# Editing a minibinder against a DUF1659 protein

The target is a DUF1659 domain-containing protein from Oceanirhabdus.

Target sequence: MAVTNTRVDSDLIVTVKVGTKPSGADDLRNFKFAKLKIDATDEAVYAVGAKIASVLPYQLKAVQRVNDNMLISE

Starting binder sequence: SRRIRRLIRELYRLLRHLPPRLRRRQMRIVRAAAELLEKAKAIQAPVTEEEAEAEAEEEDGEIDIYAALLREGRRLRRRIRRLIRRYGQ

Predicted starting complex, target first:
Amino acid sequence: MAVTNTRVDSDLIVTVKVGTKPSGADDLRNFKFAKLKIDATDEAVYAVGAKIASVLPYQLKAVQRVNDNMLISE
Amino acid sequence: SRRIRRLIRELYRLLRHLPPRLRRRQMRIVRAAAELLEKAKAIQAPVTEEEAEAEAEEEDGEIDIYAALLREGRRLRRRIRRLIRRYGQ
């Protein structure tokens, strides 16, 4: 029995600091860029994520790539 | 998105009313946003804007990046309009 893994979706999530909560904790916001090309390199995806953060008036806290995978047993 | 592209064109049009030094400074910001949109489209799968926006809106606690860029672009438009009133030709 062979199981294959196929990436079927990919999204970019950029987390930024938009302010400070009354408690003193960072007030964070997630921005989503959906439906990336499956074969886009992580380097290209990160470059876009960092650029998005640089054009917004917020401090970059994280760049994430979230992938959906389908497992198929043959 | 169509709305962001229209806003960028309007921003370029408004910039013509600024003195050269201020125009160059604001132009860098507008050009950076335009470059971002080009790079973003290069890594995005071919989907309609409605499909991308609908999926983003369905995600709890996450904001569509195009909506965020529109908001920032409108803030920039207001700033440029203020600069035109104060220093414009």

Every structure and every verdict on binding here is computed, not measured.

## A32→Y and E72→V

The first candidate edits two helices. Binder A32, in helix 2, only grazes target K51 and V55, while binder E72, in helix 4, just reaches target L56.

The pair is predicted to be harmless but no better, so the starting design stays. Y32 hydrogen bonds to target S54 and rests against V55, and V72 only brushes target V55 and L56. These positions may be too peripheral for such contacts to add much.

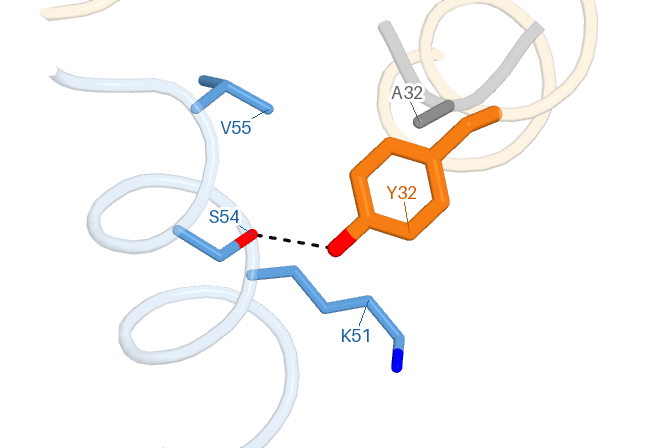
Binder edit A32→Y, with the old side chain in gray, the new one in orange, and target K51, S54 and V55 in blue. Dashes in these pictures mark polar contacts in a single prediction; the text goes by what most predictions agree on, which may be fewer bonds.

## I63→V

Binder I63, in the loop before helix 4, lies against target R29 and F31 and forms backbone hydrogen bonds with target N30 and K32.

Computed binding holds about level, and the edit is set aside. Valine keeps the same partners. Backbone bonds do not directly involve the side chain, which probably makes one carbon easy to spare.

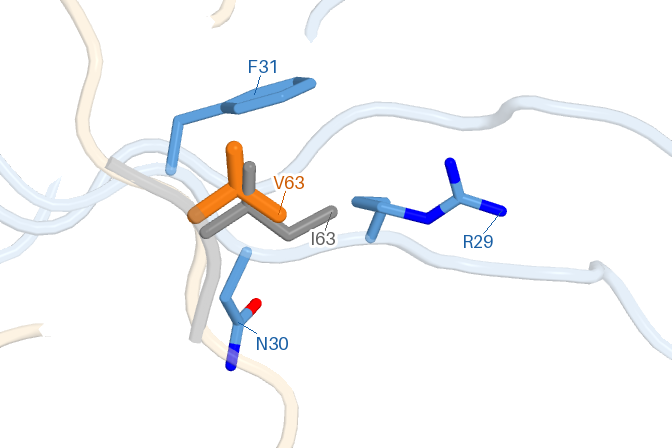
Binder edit I63→V beside target R29, N30 and F31.

## A40→V

In helix 2, binder A40 touches target F33. This candidate gives it a larger, branched side chain.

It ranks about the same and is not kept. V40 still meets target F33, but binder I43 and Q44 lose their contacts with that ring. The added bulk seems to redistribute the packing without improving it.

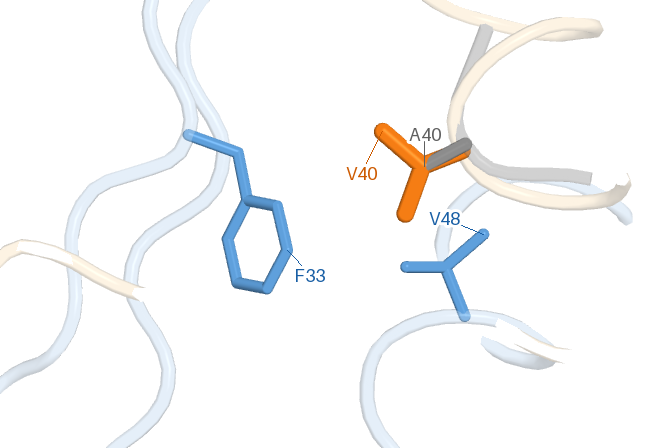
Binder edit A40→V with target F33 and V48.

## L69→A

Binder L69, in helix 4, has only a glancing contact with target V55. Alanine removes most of its side chain.

The calculation disfavors the edit, so leucine stays. The candidate has no reliable placement on the target, and so faint an original contact does not explain that. The leucine may help hold the binder's own helices in position.

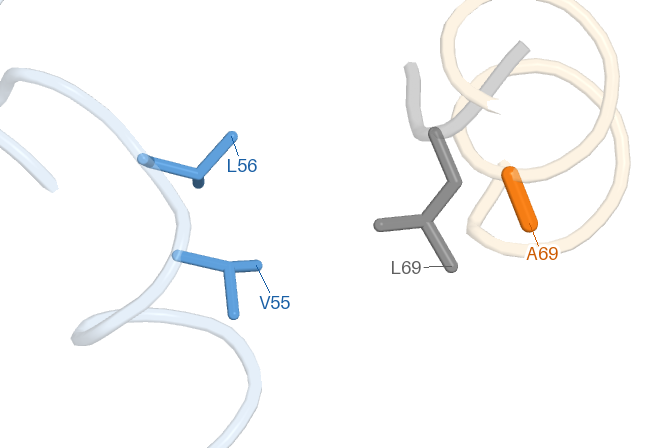
Binder edit L69→A near target V55 and L56.

## L36→F

Binder L36 projects from helix 2 onto K51, I52 and V55 of a target helix.

The prediction puts phenylalanine roughly even with leucine, which is retained. F36 keeps target K51 and I52 and reaches F33 and V48, leaving target V55 to binder L69. This largely nonpolar patch apparently accepts either hydrophobic shape.

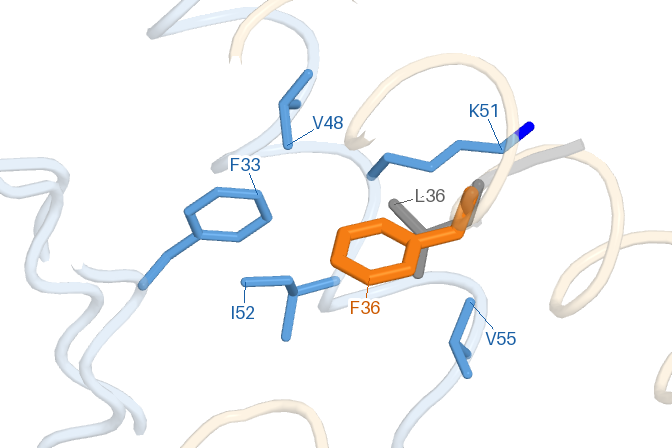
Binder edit L36→F among target F33, V48, K51, I52 and V55.

## E59→W and I65→Q

Binder loop residue E59 lies along target K32 and forms a salt bridge with it. Binder I65, in helix 4, contacts target F31, K32, F33 and I52 and shares a backbone hydrogen bond with that same K32.

This candidate comes out behind and is dropped. Its modelled position is too uncertain for new contacts to be read. Tryptophan cannot form the salt bridge, and glutamine brings a polar amide to a hydrophobic surface, so either edit could be responsible.

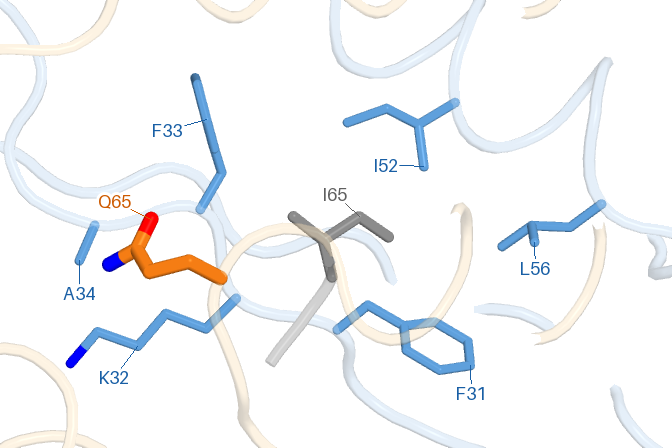
Binder edit I65→Q, overlaid on the earlier design's pose, with target F31, K32, F33 and I52.

## L36→D

Here a short, negatively charged aspartate replaces binder L36, the leucine touching target K51, I52 and V55.

Computed binding goes down, and the edit is discarded. No dependable pose emerges. Although target K51 offers an opposite charge, losing nonpolar packing and stripping water from a carboxylate probably cost more than that attraction could repay.

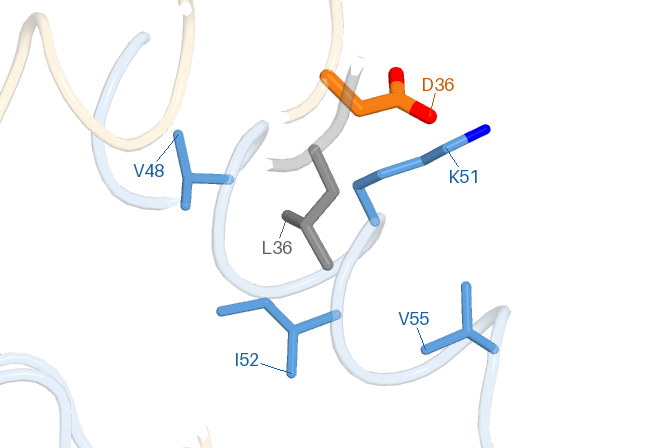
Binder edit L36→D with target V48, K51, I52 and V55.

## A45→E

Binder A45 sits in the loop after helix 2, where its backbone hydrogen bonds to the backbone of target K35.

The candidate ranks higher and becomes the best design so far. E45 preserves that bond and lays its longer side chain against target K35 and K37. An acid plausibly suits the space between two lysines. Changes elsewhere may matter too: helix 2 gains packing with target K51, S54 and V55, while binder I43 and Q44 let go of target F33.

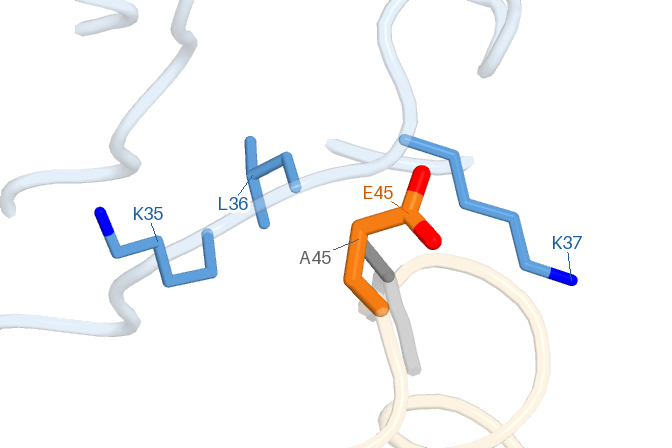
Binder edit A45→E alongside target K35, L36 and K37.

## I43→S and E62→Y

Binder I43, at the end of helix 2, nestles among target L36, A40, A44, V45 and V48, with a backbone hydrogen bond to target K37. Binder loop residue E62 only skims target I13, N30 and K32.

Together the edits are predicted to be very harmful, and neither is kept. The binder cannot be placed with confidence. Putting a small, polar serine in a hydrophobic pocket is the likelier cause, though this candidate does not separate the two edits.

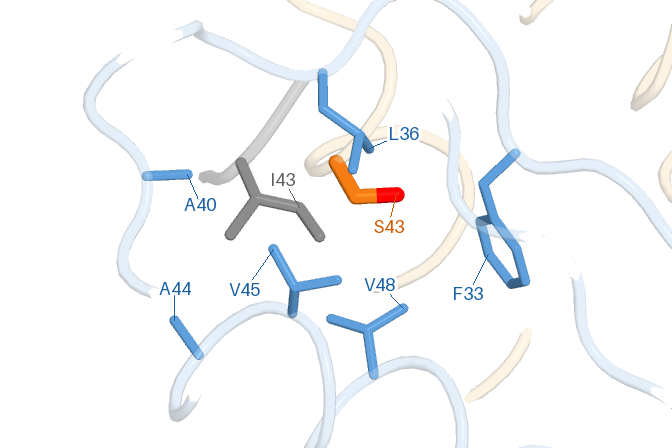
Binder edit I43→S, overlaid on the earlier design's pose, with target L36, A40, A44, V45 and V48.

## A68→F

Binder A68, in helix 4, touches only target F31. The edit adds an aromatic ring to its methyl group.

The calculation favors it, and F68 joins E45 in the best design so far. The ring spans F31 and F33 on the target's strand and I52, V55 and L56 around the end of its helix, probably filling hydrophobic space that alanine leaves open. The pose also shifts: binder I29 meets target V55, binder K39 meets target A47, and binder K41 makes a backbone hydrogen bond to target K37. Binder E45 loses its backbone bond to target K35.

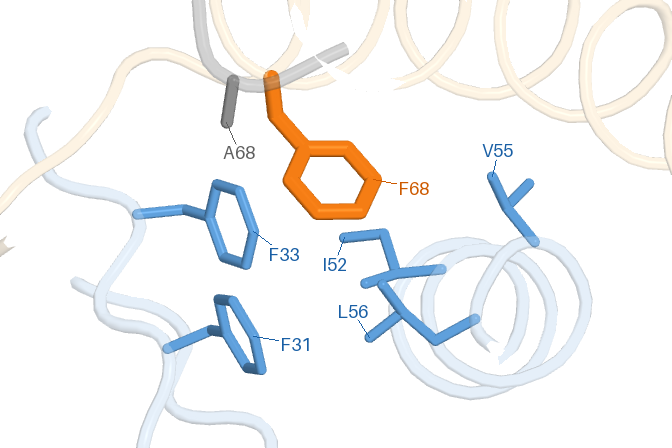
Binder edit A68→F, with the old binder overlaid on the new pose, among target F31, F33, I52, V55 and L56.

## L36→E

Binder L36 now rests on target K51 and I52. Glutamate brings a negative charge on a side chain one carbon longer than aspartate's.

The candidate ranks far lower, so leucine remains. E36 touches target K51 but loses I52, and the pose moves, with binder I29, A32 and E35 giving up packing along the target helix. Taken with the aspartate result, this suggests that the site needs nonpolar bulk more than a partner for the lysine.

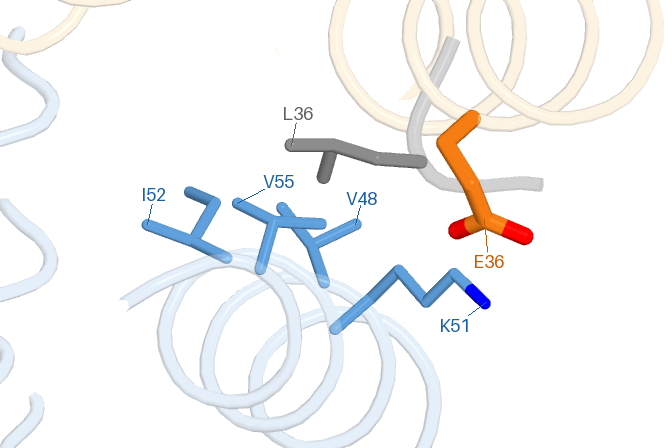
Binder edit L36→E facing target V48, K51, I52 and V55.

## Q44→F

Binder Q44, just past helix 2, hydrogen bonds to the backbone of target A34.

Computed binding is essentially unchanged, and glutamine stays. F44 exchanges the bond for packing against target L12, F33, A34 and L36, while helix 2 loses some contacts. The gains and losses may cancel, so touching more residues need not improve a prediction.

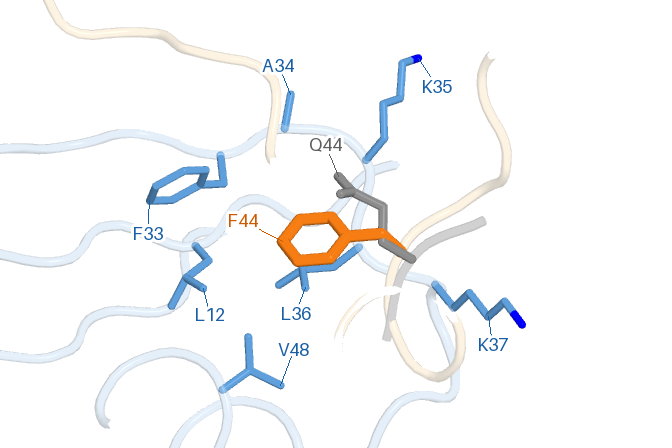
Binder edit Q44→F with target L12, F33, A34 and L36.

## I43→E

This candidate changes binder I43 alone, in its pocket of target L36, A40, A44, V45 and V48.

It comes out far behind in the prediction and is rejected. E43 retains the backbone bond to target K37, but of the pocket residues it contacts only A44 and V48. The likely penalty is a charge in nonpolar surroundings, which an intact backbone bond cannot offset.

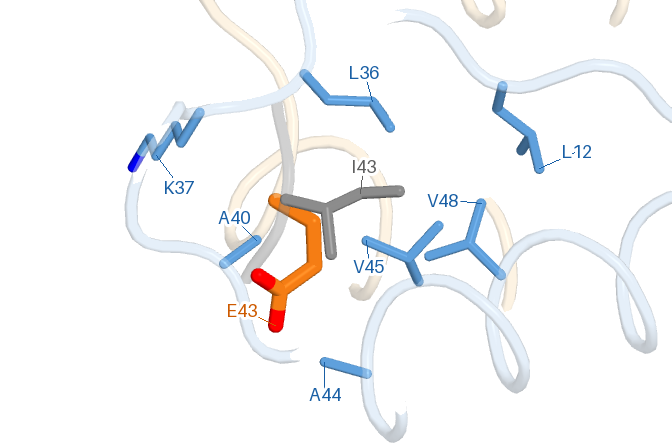
Binder edit I43→E amid target L36, K37, A40, A44, V45 and V48.

## K39→M and I43→V

Both edits lie in helix 2. Binder K39 touches target A47, and binder I43, one turn along, occupies the pocket of target L36, A40, A44, V45 and V48.

Computed binding goes up, and both edits enter the best design so far. M39 stretches across target A47, V48 and K51. V43 keeps the backbone bond to target K37 and every pocket contact except L36. Binder Q44 and E45 gain hydrogen bonds to the backbone of target K35, although E45 loses a salt bridge to target K37 and binder F68 leaves target F31.

Methionine may help by adding nonpolar surface and removing a positive charge near target K51, while valine preserves the pocket's hydrophobic filling. Neither is tested alone, so the credit belongs to the pair.

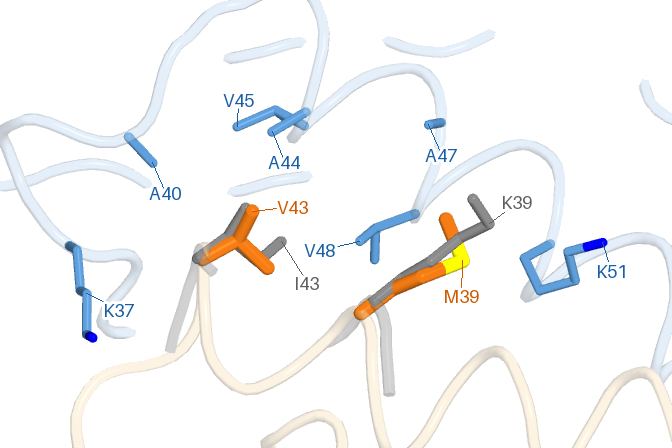
Binder edits K39→M and I43→V with target K37, A40, A44, V45, A47, V48 and K51.

## L36→Y and Q44→M

Binder L36 contacts target K51 and I52, and binder Q44 now hydrogen bonds to the target backbone at A34 and K35.

The calculation strongly disfavors this pair, which is not carried forward. Y36 keeps leucine's partners, while M44 trades the hydrogen bonds for packing against target F33 and L36. Binder I29, A32 and E35 lose packing on the target helix. Phenylalanine is tolerated at each position in earlier designs, so size or lost bonds alone are an incomplete explanation. Tyrosine's hydroxyl may be poorly accommodated, or the two edits may conflict in this setting.

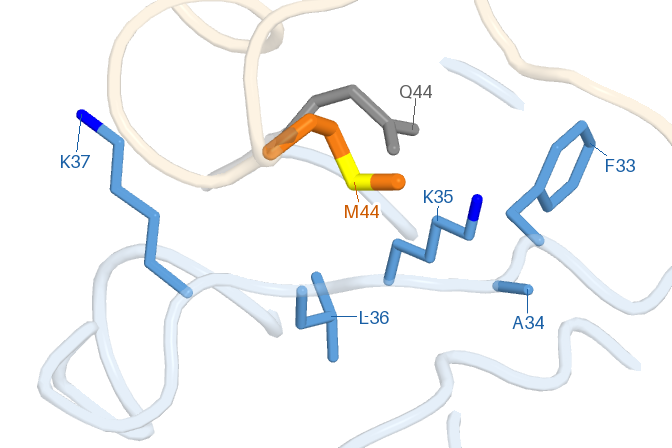
Binder edit Q44→M next to target F33, A34, K35, L36 and K37.

## M39→R and E45→L

Binder M39 covers target A47, V48 and K51. Binder E45 lies against target K35 and K37, with a backbone bond to the former.

The candidate ranks lower, leaving the best design so far unchanged. R39 reaches only target A47, whereas L45 keeps glutamate's contacts and adds target L36. Reduced packing at binder position 39 could be responsible, as could making the binder more positive beside several target lysines, which both edits do.

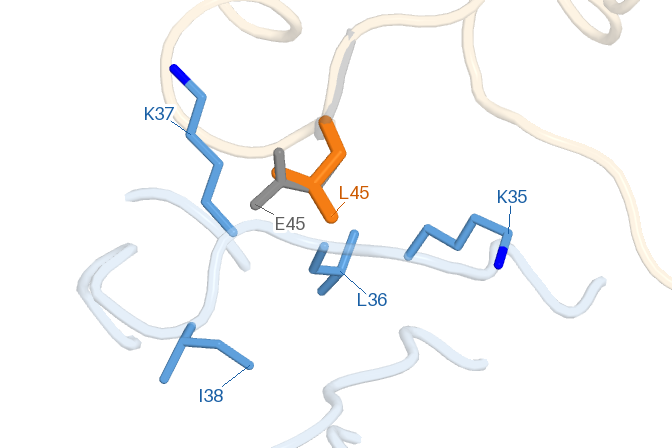
Binder edit E45→L with target K35, L36, K37 and I38.

## The final design

The best design overall carries K39→M, I43→V, A45→E and A68→F. It ranks far higher than the start, and its interface is predicted with confidence.

Final binder sequence: SRRIRRLIRELYRLLRHLPPRLRRRQMRIVRAAAELLEMAKAVQEPVTEEEAEAEAEEEDGEIDIYAFLLREGRRLRRRIRRLIRRYGQ

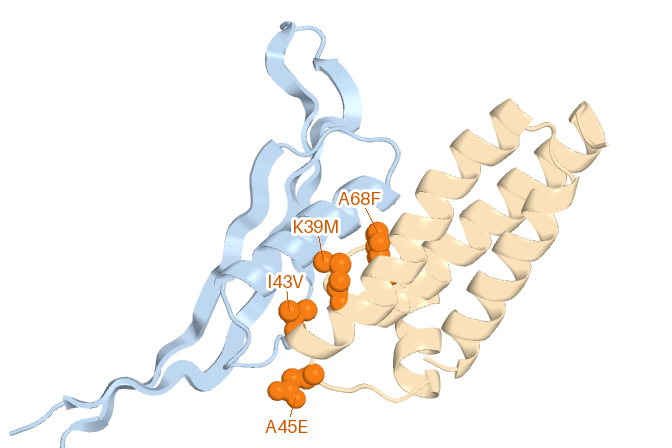
The final complex, with the target in pale blue, the binder in pale orange, and side chains that differ from the start as orange spheres.

## What this target wants from a binder

The predictions favor hydrophobic side chains along the target's helix and neighboring strand. On the binder, that means phenylalanine at 68 to bridge the two, leucine at 36 (phenylalanine is also tolerated in the starting design), and a branched nonpolar residue at 43, with V43 and M39 the preferred pairing. Binder I65 and L69 appear worth keeping, though I65 is only tested in a double edit.

Along the target's exposed backbone from K32 to K37, the favored design makes hydrogen bonds through binder positions 41, 43 to 45, and 63. It also sets glutamates beside target lysines: E45 by K35 and K37, E35 by K51, and E62 by K32. Of these, only E45 is shown alone to raise computed binding.

The predictions argue against acids at binder positions 36 and 43, and against trimming L69 to alanine. They also disfavor the double edits containing S43, Q65, Y36 or R39, without isolating a culprit. Extra bulk at binder positions 32, 40 and 44 brings no predicted gain in the candidates tried.